The surface this nanobody covers on a universal stress protein from Vibrionaceae spans helices, loops and the edge of a β-sheet, and it mixes hydrophobic side chains with acidic ones. All structures and outcomes described here come from computer predictions, and none has been measured in an experiment.

Target sequence: MTYQHILVAVDLSEDSHILVGKGAALAEKLGAKLSLIHIDTNYAELYTGLIDINMAEAQYRMADHAQEQLQDLAKKANYPVTHTFVGSGDLSDEICNTIKQSDVDLMICGHHQDFWSKILSSTKQLINHTPVDLLMVPLH

Starting nanobody: EVQLVESGGGLVQAGGSLRLSCAASGSISGVKLAGWYRQAPGKQRVVVASINSDGITAYSNSVKGRFTISRDNAKNTVYLQMNSLKPEDTAVYYCWLVYLSGFWYWGQGTQVTVSS

Computed backbone of the complex, before any changes:
Amino acid sequence: MTYQHILVAVDLSEDSHILVGKGAALAEKLGAKLSLIHIDTNYAELYTGLIDINMAEAQYRMADHAQEQLQDLAKKANYPVTHTFVGSGDLSDEICNTIKQSDVDLMICGHHQDFWSKILSSTKQLINHTPVDLLMVPLH
Amino acid sequence: EVQLVESGGGLVQAGGSLRLSCAASGSISGVKLAGWYRQAPGKQRVVVASINSDGITAYSNSVKGRFTISRDNAKNTVYLQMNSLKPEDTAVYYCWLVYLSGFWYWGQGTQVTVSS
Repeated sequence: MTYQHILVAVDLSEDSHILVGKGAALAEKLGAKLSLIHIDTNYAELYTGLIDINMAEAQYRMADHAQEQLQDLAKKANYPVTHTFVGSGDLSDEICNTIKQSDVDLMICGHHQDFWSKILSSTKQLINHTPVDLLMVPLH
Repeated sequence: EVQLVESGGGLVQAGGSLRLSCAASGSISGVKLAGWYRQAPGKQRVVVASINSDGITAYSNSVKGRFTISRDNAKNTVYLQMNSLKPEDTAVYYCWLVYLSGFWYWGQGTQVTVSS
């Protein structure tokens, strides 16, 4: 009948707080859980494997920065955030599994060309394998 | 979901050895890359060692030849053997994992203090 767990997908741009704010407001009115996810665009570097420590450090720094930004967004949400997820690489199958295992029933994401193309690919996988409602928020 | 707990830190004299353990709450057989980073007071975080799913390792120049990273999938644990410790190795050491799924997990850290 109502949503129980809302997942907000953010690209960590300045508009990310708009999405988190909408997710938090909806979660509060519904008594739902709220979680955040960011997908790191360095997927190709992660899959080529580790050939030296500088590549490992670069990937770590990007993921660590993303986690810090998600935690900052979570603190500003004015509603408890259950989980923050940082993903990198091809997330289609693992996003589906995470949504199933966490009982996510609504996903909120924004309309942006580069981020949208990645989310749309993952959303097609979700639609084909798991019923989840999608709320698209127009952004600049 | 996956929690990482580091242990094995402590106070040791220069030239000594410590072995850090990073115990994961779930299977690490799906871990694509694991590593250790450290943060000394007032310094930036730096990755000192990493190990991939094939067992290939990499080290920073500051620790190469002294530190050895390893993983034991049966025990869901990643290790950092630290030999010939120097005062400049004093830091909080953190483990991290990234799974084939692309998700990253971080530990809470263990203090290593190397006295002169």

Residues are numbered sequentially along each chain, without an antibody numbering scheme. Substitutions are always in the binder, and each mutant is made from, and compared with, the best design so far.

Does V98N, in CDR3, bring about stronger binding?

Prediction: Yes, stronger binding results, and V98N is carried forward. The binder's Val98 packs against target Leu46, whereas the small, polar asparagine has no lasting partner on the target. The contacts do not explain the gain.

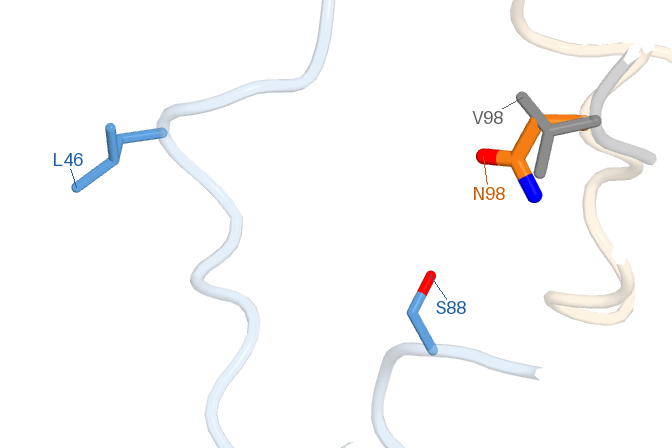
V98N near target Leu46 and Ser88, with the old side chain gray, the new one orange and target residues blue. Dashes in these pictures mark polar contacts in a single prediction; the text goes by what most predictions agree on, which may be fewer bonds.

Would the mutant with N52F and Y59N, both in CDR2, be a stronger or a weaker candidate?

Prediction: Far weaker, it seems, with no reliable bound arrangement, so it is dropped. The binder's Asn52 only grazes target Gly49 and Leu50, and its Tyr59 grazes target Ile53. Phenylalanine may crowd the target loop, or losing the tyrosine may unsettle the nanobody.

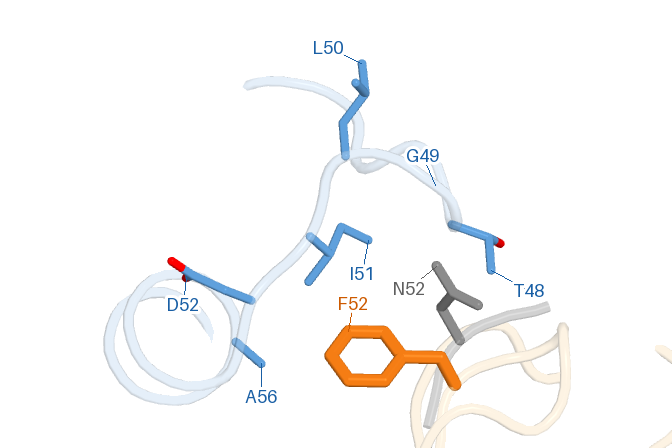
N52F beside target Gly49, Leu50, Ile51 and Asp52.

Weaker or stronger: the binder with S50I in CDR2 and F103E in CDR3?

Prediction: Much weaker, and no convincing complex emerges. The binder's Ser50 lies lightly against target Ile53 and Ala56, while its Phe103 rests on target Ile37, Phe85 and Glu94. Glutamate would bring negative charge to a largely hydrophobic patch beside another acid, a plausible penalty, though isoleucine may contribute. Neither is kept.

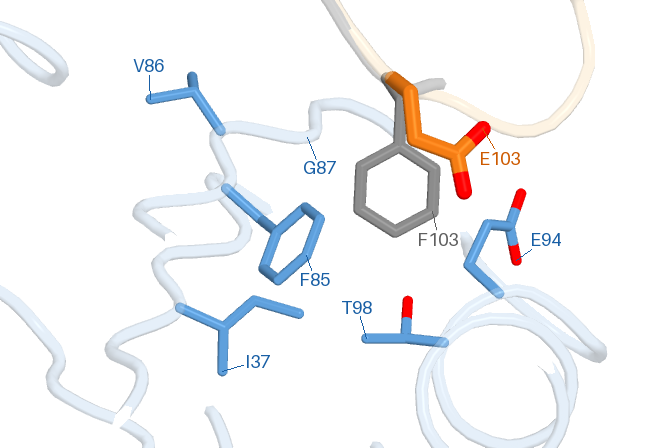
F103E, laid onto the earlier design's pose, with target Ile37, Phe85 and Glu94.

If we make Y59R in CDR2 and N98K in CDR3, do we lose affinity?

Prediction: Yes, affinity falls, and the pair is set aside. The binder's Arg59 skims target Ile53 as the tyrosine does. Its Lys98, unlike the asparagine, forms a salt bridge with target Glu45 and hydrogen bonds with target Gln59 and Ser88. These bonds may not repay the cost of removing water from a charge, or the arginine may be responsible.

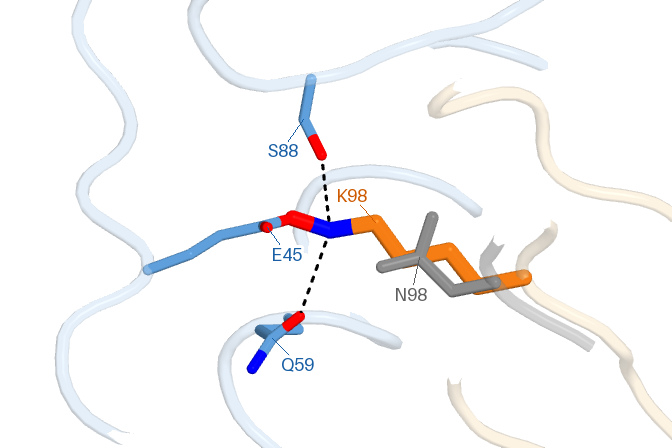
N98K with target Glu45, Gln59 and Ser88.

Which direction does binding move with F103Y, in CDR3?

Prediction: Nowhere; it stays about flat, so the best design so far stands. The ring keeps its contact with target Glu94 but trades target Ile37 and Phe85 for Leu91, and the added hydroxyl hydrogen-bonds to target Thr98. The gains and losses appear to cancel.

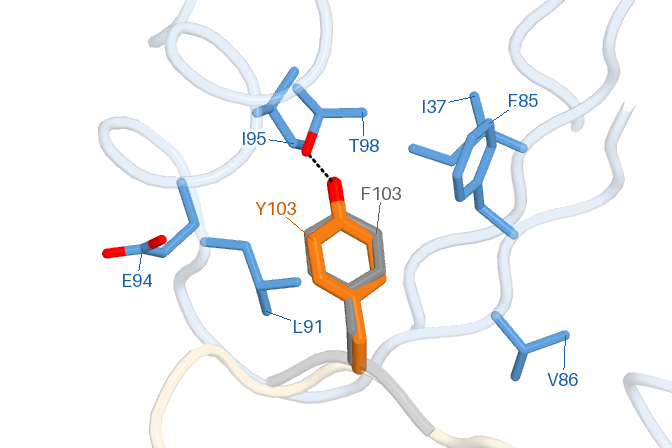
F103Y among target Ile37, Phe85, Leu91, Glu94 and Thr98.

Do S50R in CDR2 and S101Y in CDR3 bring about stronger binding?

Prediction: No, binding weakens sharply, and both are discarded. The binder's Arg50 reaches further than serine, packing on target Ile51 and Ala56 and hydrogen-bonding to the backbone of that isoleucine. At binder position 101, serine brushes target Leu91 and Glu94, and tyrosine brushes only the glutamate. The contacts give no clear cause, though both mutants that enlarge the binder's Ser50 fare badly, suggesting limited room.

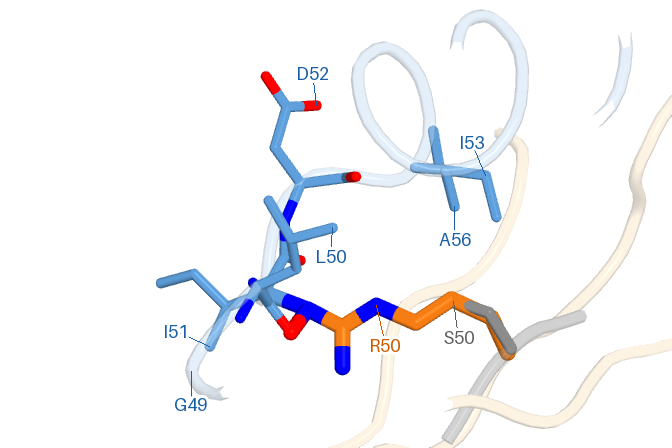
S50R beside target Ile51, Ile53 and Ala56.

Would the mutant with L100K and F103L, both in CDR3, be a stronger or a weaker candidate?

Prediction: Neither; it seems equivalent and is not adopted. Binder position 100 has no steady hold on the target with either side chain. The binder's Leu103 only skims the patch around target Ile37 and Phe85 where phenylalanine packs. A smaller hydrophobic residue thus appears tolerable, at least in this pairing.

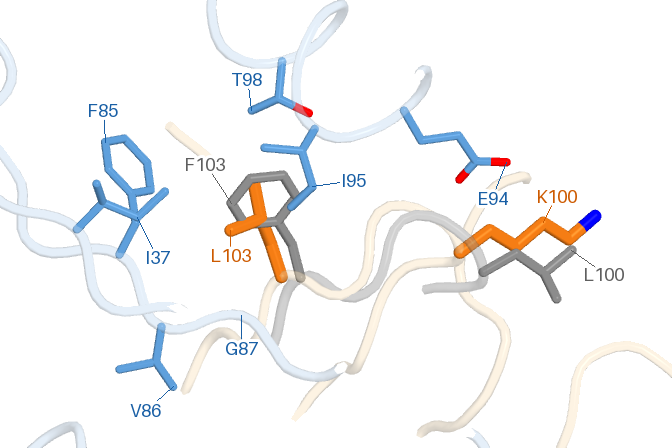
F103L and L100K, with target Ile37, Phe85, Val86 and Thr98.

Weaker or stronger: the binder with S101H, in CDR3?

Prediction: Neither, and the best design so far is unchanged. Serine lightly touches target Leu91 and Glu94. Histidine extends that reach along the target loop from Ser88 to Asp90, but every contact remains glancing, which may be why little changes.

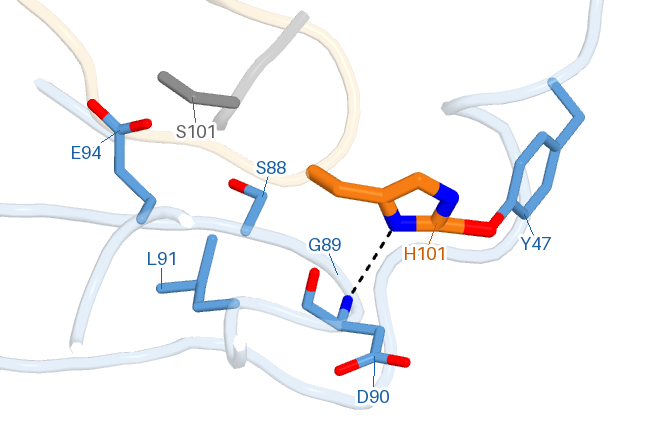
S101H near target Ser88, Asp90, Leu91 and Glu94.

If we make L33Y in CDR1 together with F103Y, do we lose affinity?

Prediction: Yes, it falls steeply, and this mutant, which has no dependable placement on the target, is dropped. Beforehand, the binder's Leu33 just reaches target Gln59 and its Phe103 sits on the Ile37 and Phe85 patch of the target. Since F103Y alone is neutral, suspicion falls on the binder's Tyr33, perhaps too bulky for its space.

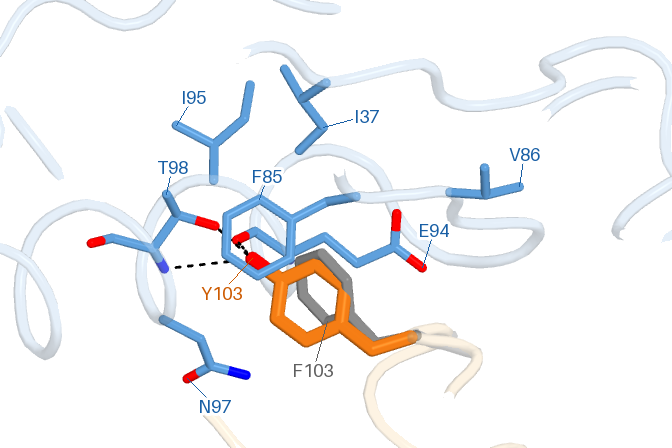
F103Y with target Ile37, Phe85, Glu94 and Thr98.

Which direction does binding move with G102E and F103L, both in CDR3?

Prediction: Far downward, with no credible docked structure, so neither is kept. The binder's Gly102 makes a backbone-to-backbone hydrogen bond with target Ser88, next to where the binder's Phe103 packs. F103L is tolerated alongside L100K, making glutamate the likelier cause. Such a close approach may leave no space for a side chain.

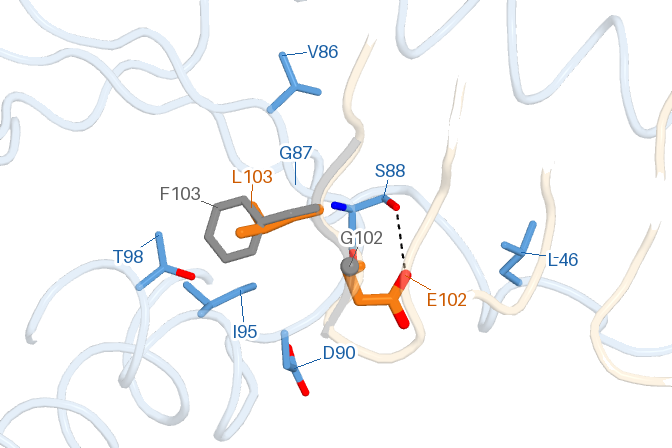
F103L and G102E near target Val86, Gly87, Ser88 and Asp90.

Do G102H and W104L, both in CDR3, bring about stronger binding?

Prediction: No, binding weakens greatly, no trustworthy pose is found, and the pair is rejected. The binder's Trp104 packs on target Gln59, Tyr60, Ala63 and Val86, hydrogen-bonds to target Ser88, and pairs its backbone with that of the valine. Leucine has neither the broad ring nor its hydrogen-bond donor. Histidine may also disturb the glycine's backbone bond, so the effects cannot be separated.

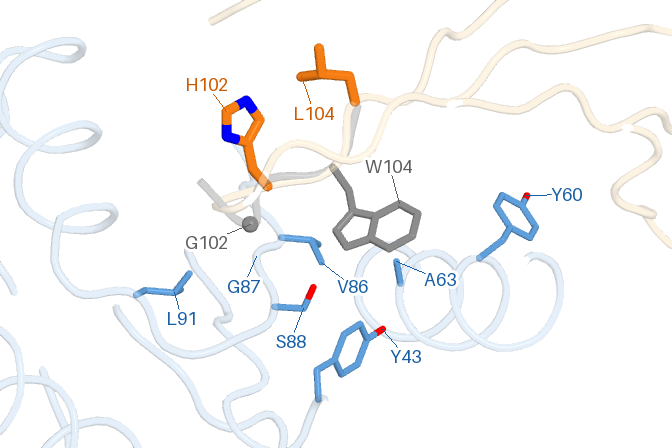
G102H and W104L, laid onto the earlier design's pose, with target Tyr60, Ala63, Val86 and Ser88.

Would the mutant combining S101H and F103Y be a stronger or a weaker candidate?

Prediction: Stronger, it seems, and both join V98N in the best design so far. Where serine makes only glancing contact, the binder's His101 packs on target Asp90 and hydrogen-bonds to its backbone. The binder's Tyr103 retains phenylalanine's packing on target Ile37, Phe85 and Glu94, adds target Val86 and Leu91, and bonds to target Thr98. Each substitution is neutral alone, so they may help one another seat the loop.

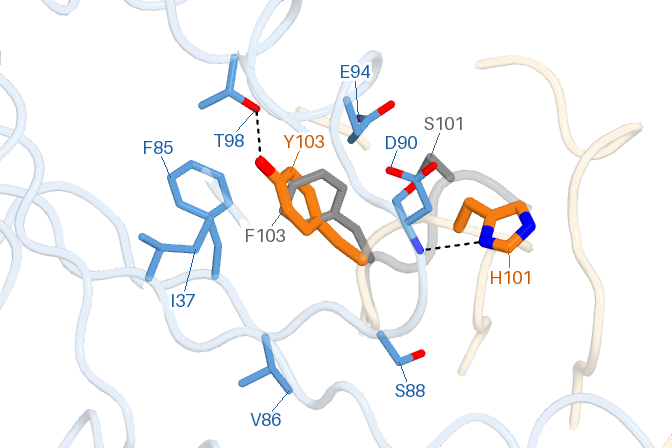
F103Y and S101H with target Ile37, Phe85, Asp90, Glu94 and Thr98.

Weaker or stronger: the binder with G102F and Y105I, both in CDR3?

Prediction: Far weaker, with no well-defined complex, and neither is retained. The binder's Tyr105 only brushes target Glu94, though it could be supporting its own loop. A large ring replacing the binder's Gly102 would plausibly obstruct the backbone pairing with target Ser88.

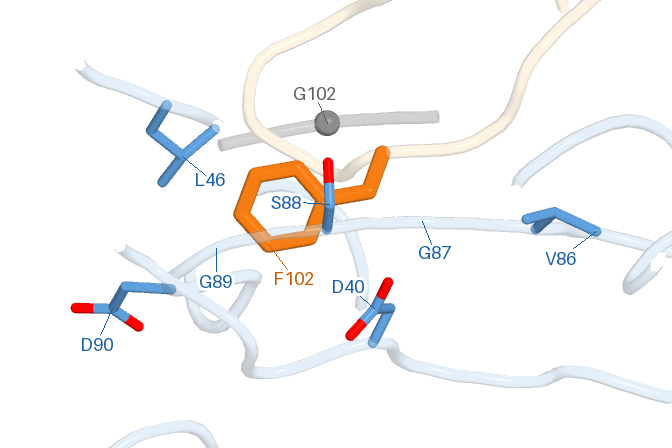
G102F, laid onto the earlier design's pose, near target Gly87, Ser88 and Gly89.

If we make K32R in CDR1 and I56R in CDR2, do we lose affinity?

Prediction: No, we gain a great deal, and both are carried forward. The binder's Arg32 packs on target Leu46 and hydrogen-bonds to target Gln59, just as lysine does. Its Arg56 gives up isoleucine's packing on target Ile51 and merely grazes target Gly49 and Leu50, while the binder's Leu33 takes up the contact with Ile51. Elsewhere, binder Val47 loses a backbone hydrogen bond to target Glu57, and binder Tyr103 leaves target Val86. Added positive charge may suit this acidic target, but the contacts explain little and neither substitution can be credited alone.

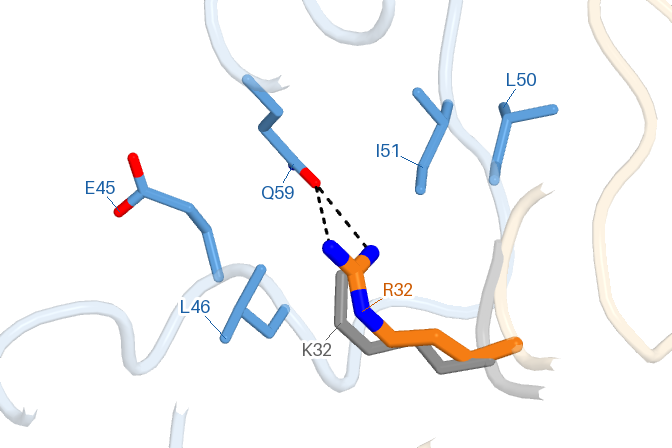
K32R with target Glu45, Leu46 and Gln59.

Which direction does binding move with Y59V in CDR2 and G102Q in CDR3?

Prediction: Steeply downward, so the best design so far stays. Valine grazes target Ile53 much as tyrosine does. The binder's Gln102 loses the glycine's backbone bond to target Ser88 and makes only faint contacts nearby, and the binder's framework Trp106 comes off target Val86. This suggests a displaced CDR3, although Y59V may share the blame.

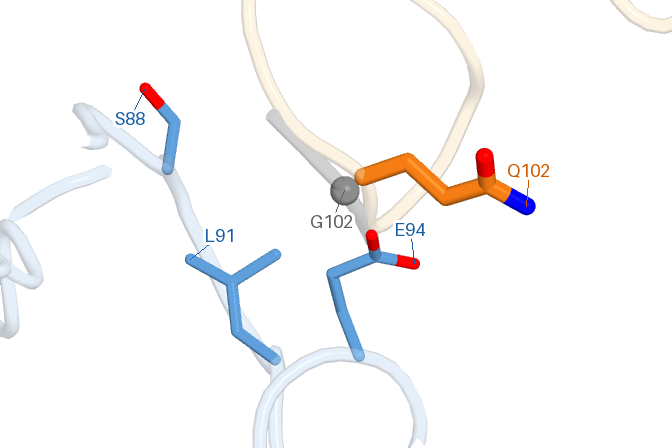
G102Q near target Ser88, Leu91 and Glu94.

Do R32G and L33V, both in CDR1, bring about stronger binding?

Prediction: No, binding weakens greatly, and both are discarded. Glycine forfeits the arginine's hold on target Leu46 and Gln59, and valine keeps the leucine's contact with target Ile51 but not Ala56. Binder Val47 and Tyr103 regain their contacts with target Glu57 and Val86, respectively, which apparently cannot make up for the shortened side chains.

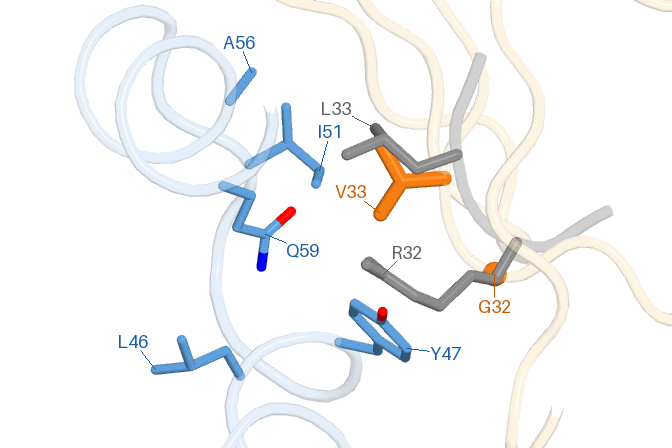
L33V and R32G with target Leu46, Ile51, Ala56 and Gln59.

The best design overall carries K32R, I56R, V98N, S101H and F103Y. It is predicted to bind far better than the starting nanobody, with a confidently modelled interface.

Final sequence: EVQLVESGGGLVQAGGSLRLSCAASGSISGVRLAGWYRQAPGKQRVVVASINSDGRTAYSNSVKGRFTISRDNAKNTVYLQMNSLKPEDTAVYYCWLNYLHGYWYWGQGTQVTVSS

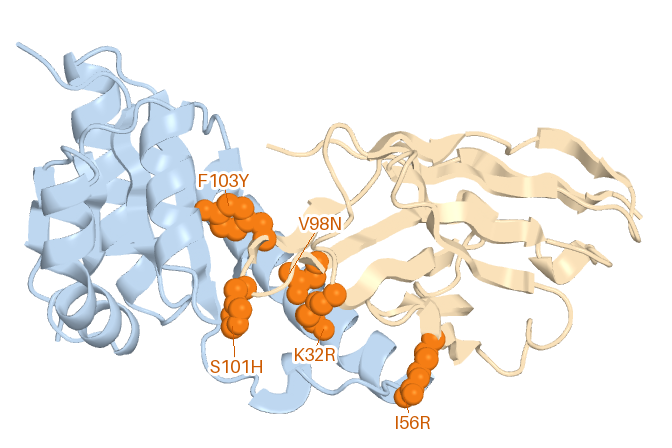
The whole final complex, with the target pale blue, the binder pale orange and the side chains that differ from the start as orange spheres.

What does this target want from a binder? The predictions favor a CDR3 lying closely along target Val86 to Ser88, with glycine at binder position 102 and tryptophan at 104 making the backbone bonds. Beside them, they favor histidine at 101, against target Tyr47 and Asp90, paired with tyrosine at 103, whose ring covers target Ile37 and Phe85 while its hydroxyl reaches target Thr98. Asparagine is preferred to valine at binder position 98.

In CDR1, the favored design has a long side chain at 32 that can pack and donate a hydrogen bond, and leucine at 33 against target Ile51 and Ala56. Arginines at binder positions 32 and 56 are favored as a pair. The binder's Tyr37, Val47 and Trp96 gather around target Tyr60, its Arg45 forms a salt bridge with target Asp64, and its Trp106 covers target Ala63, Gln67 and Val86, though none of these is varied here.

The predictions discourage replacing the binder's Gly102, Trp104 or Tyr59, enlarging its Ser50 or Asn52, placing an acid at 103 or a bulky ring at 33, and shortening 32 and 33 together. Each warning rests on double mutants, so the share of any single substitution remains uncertain.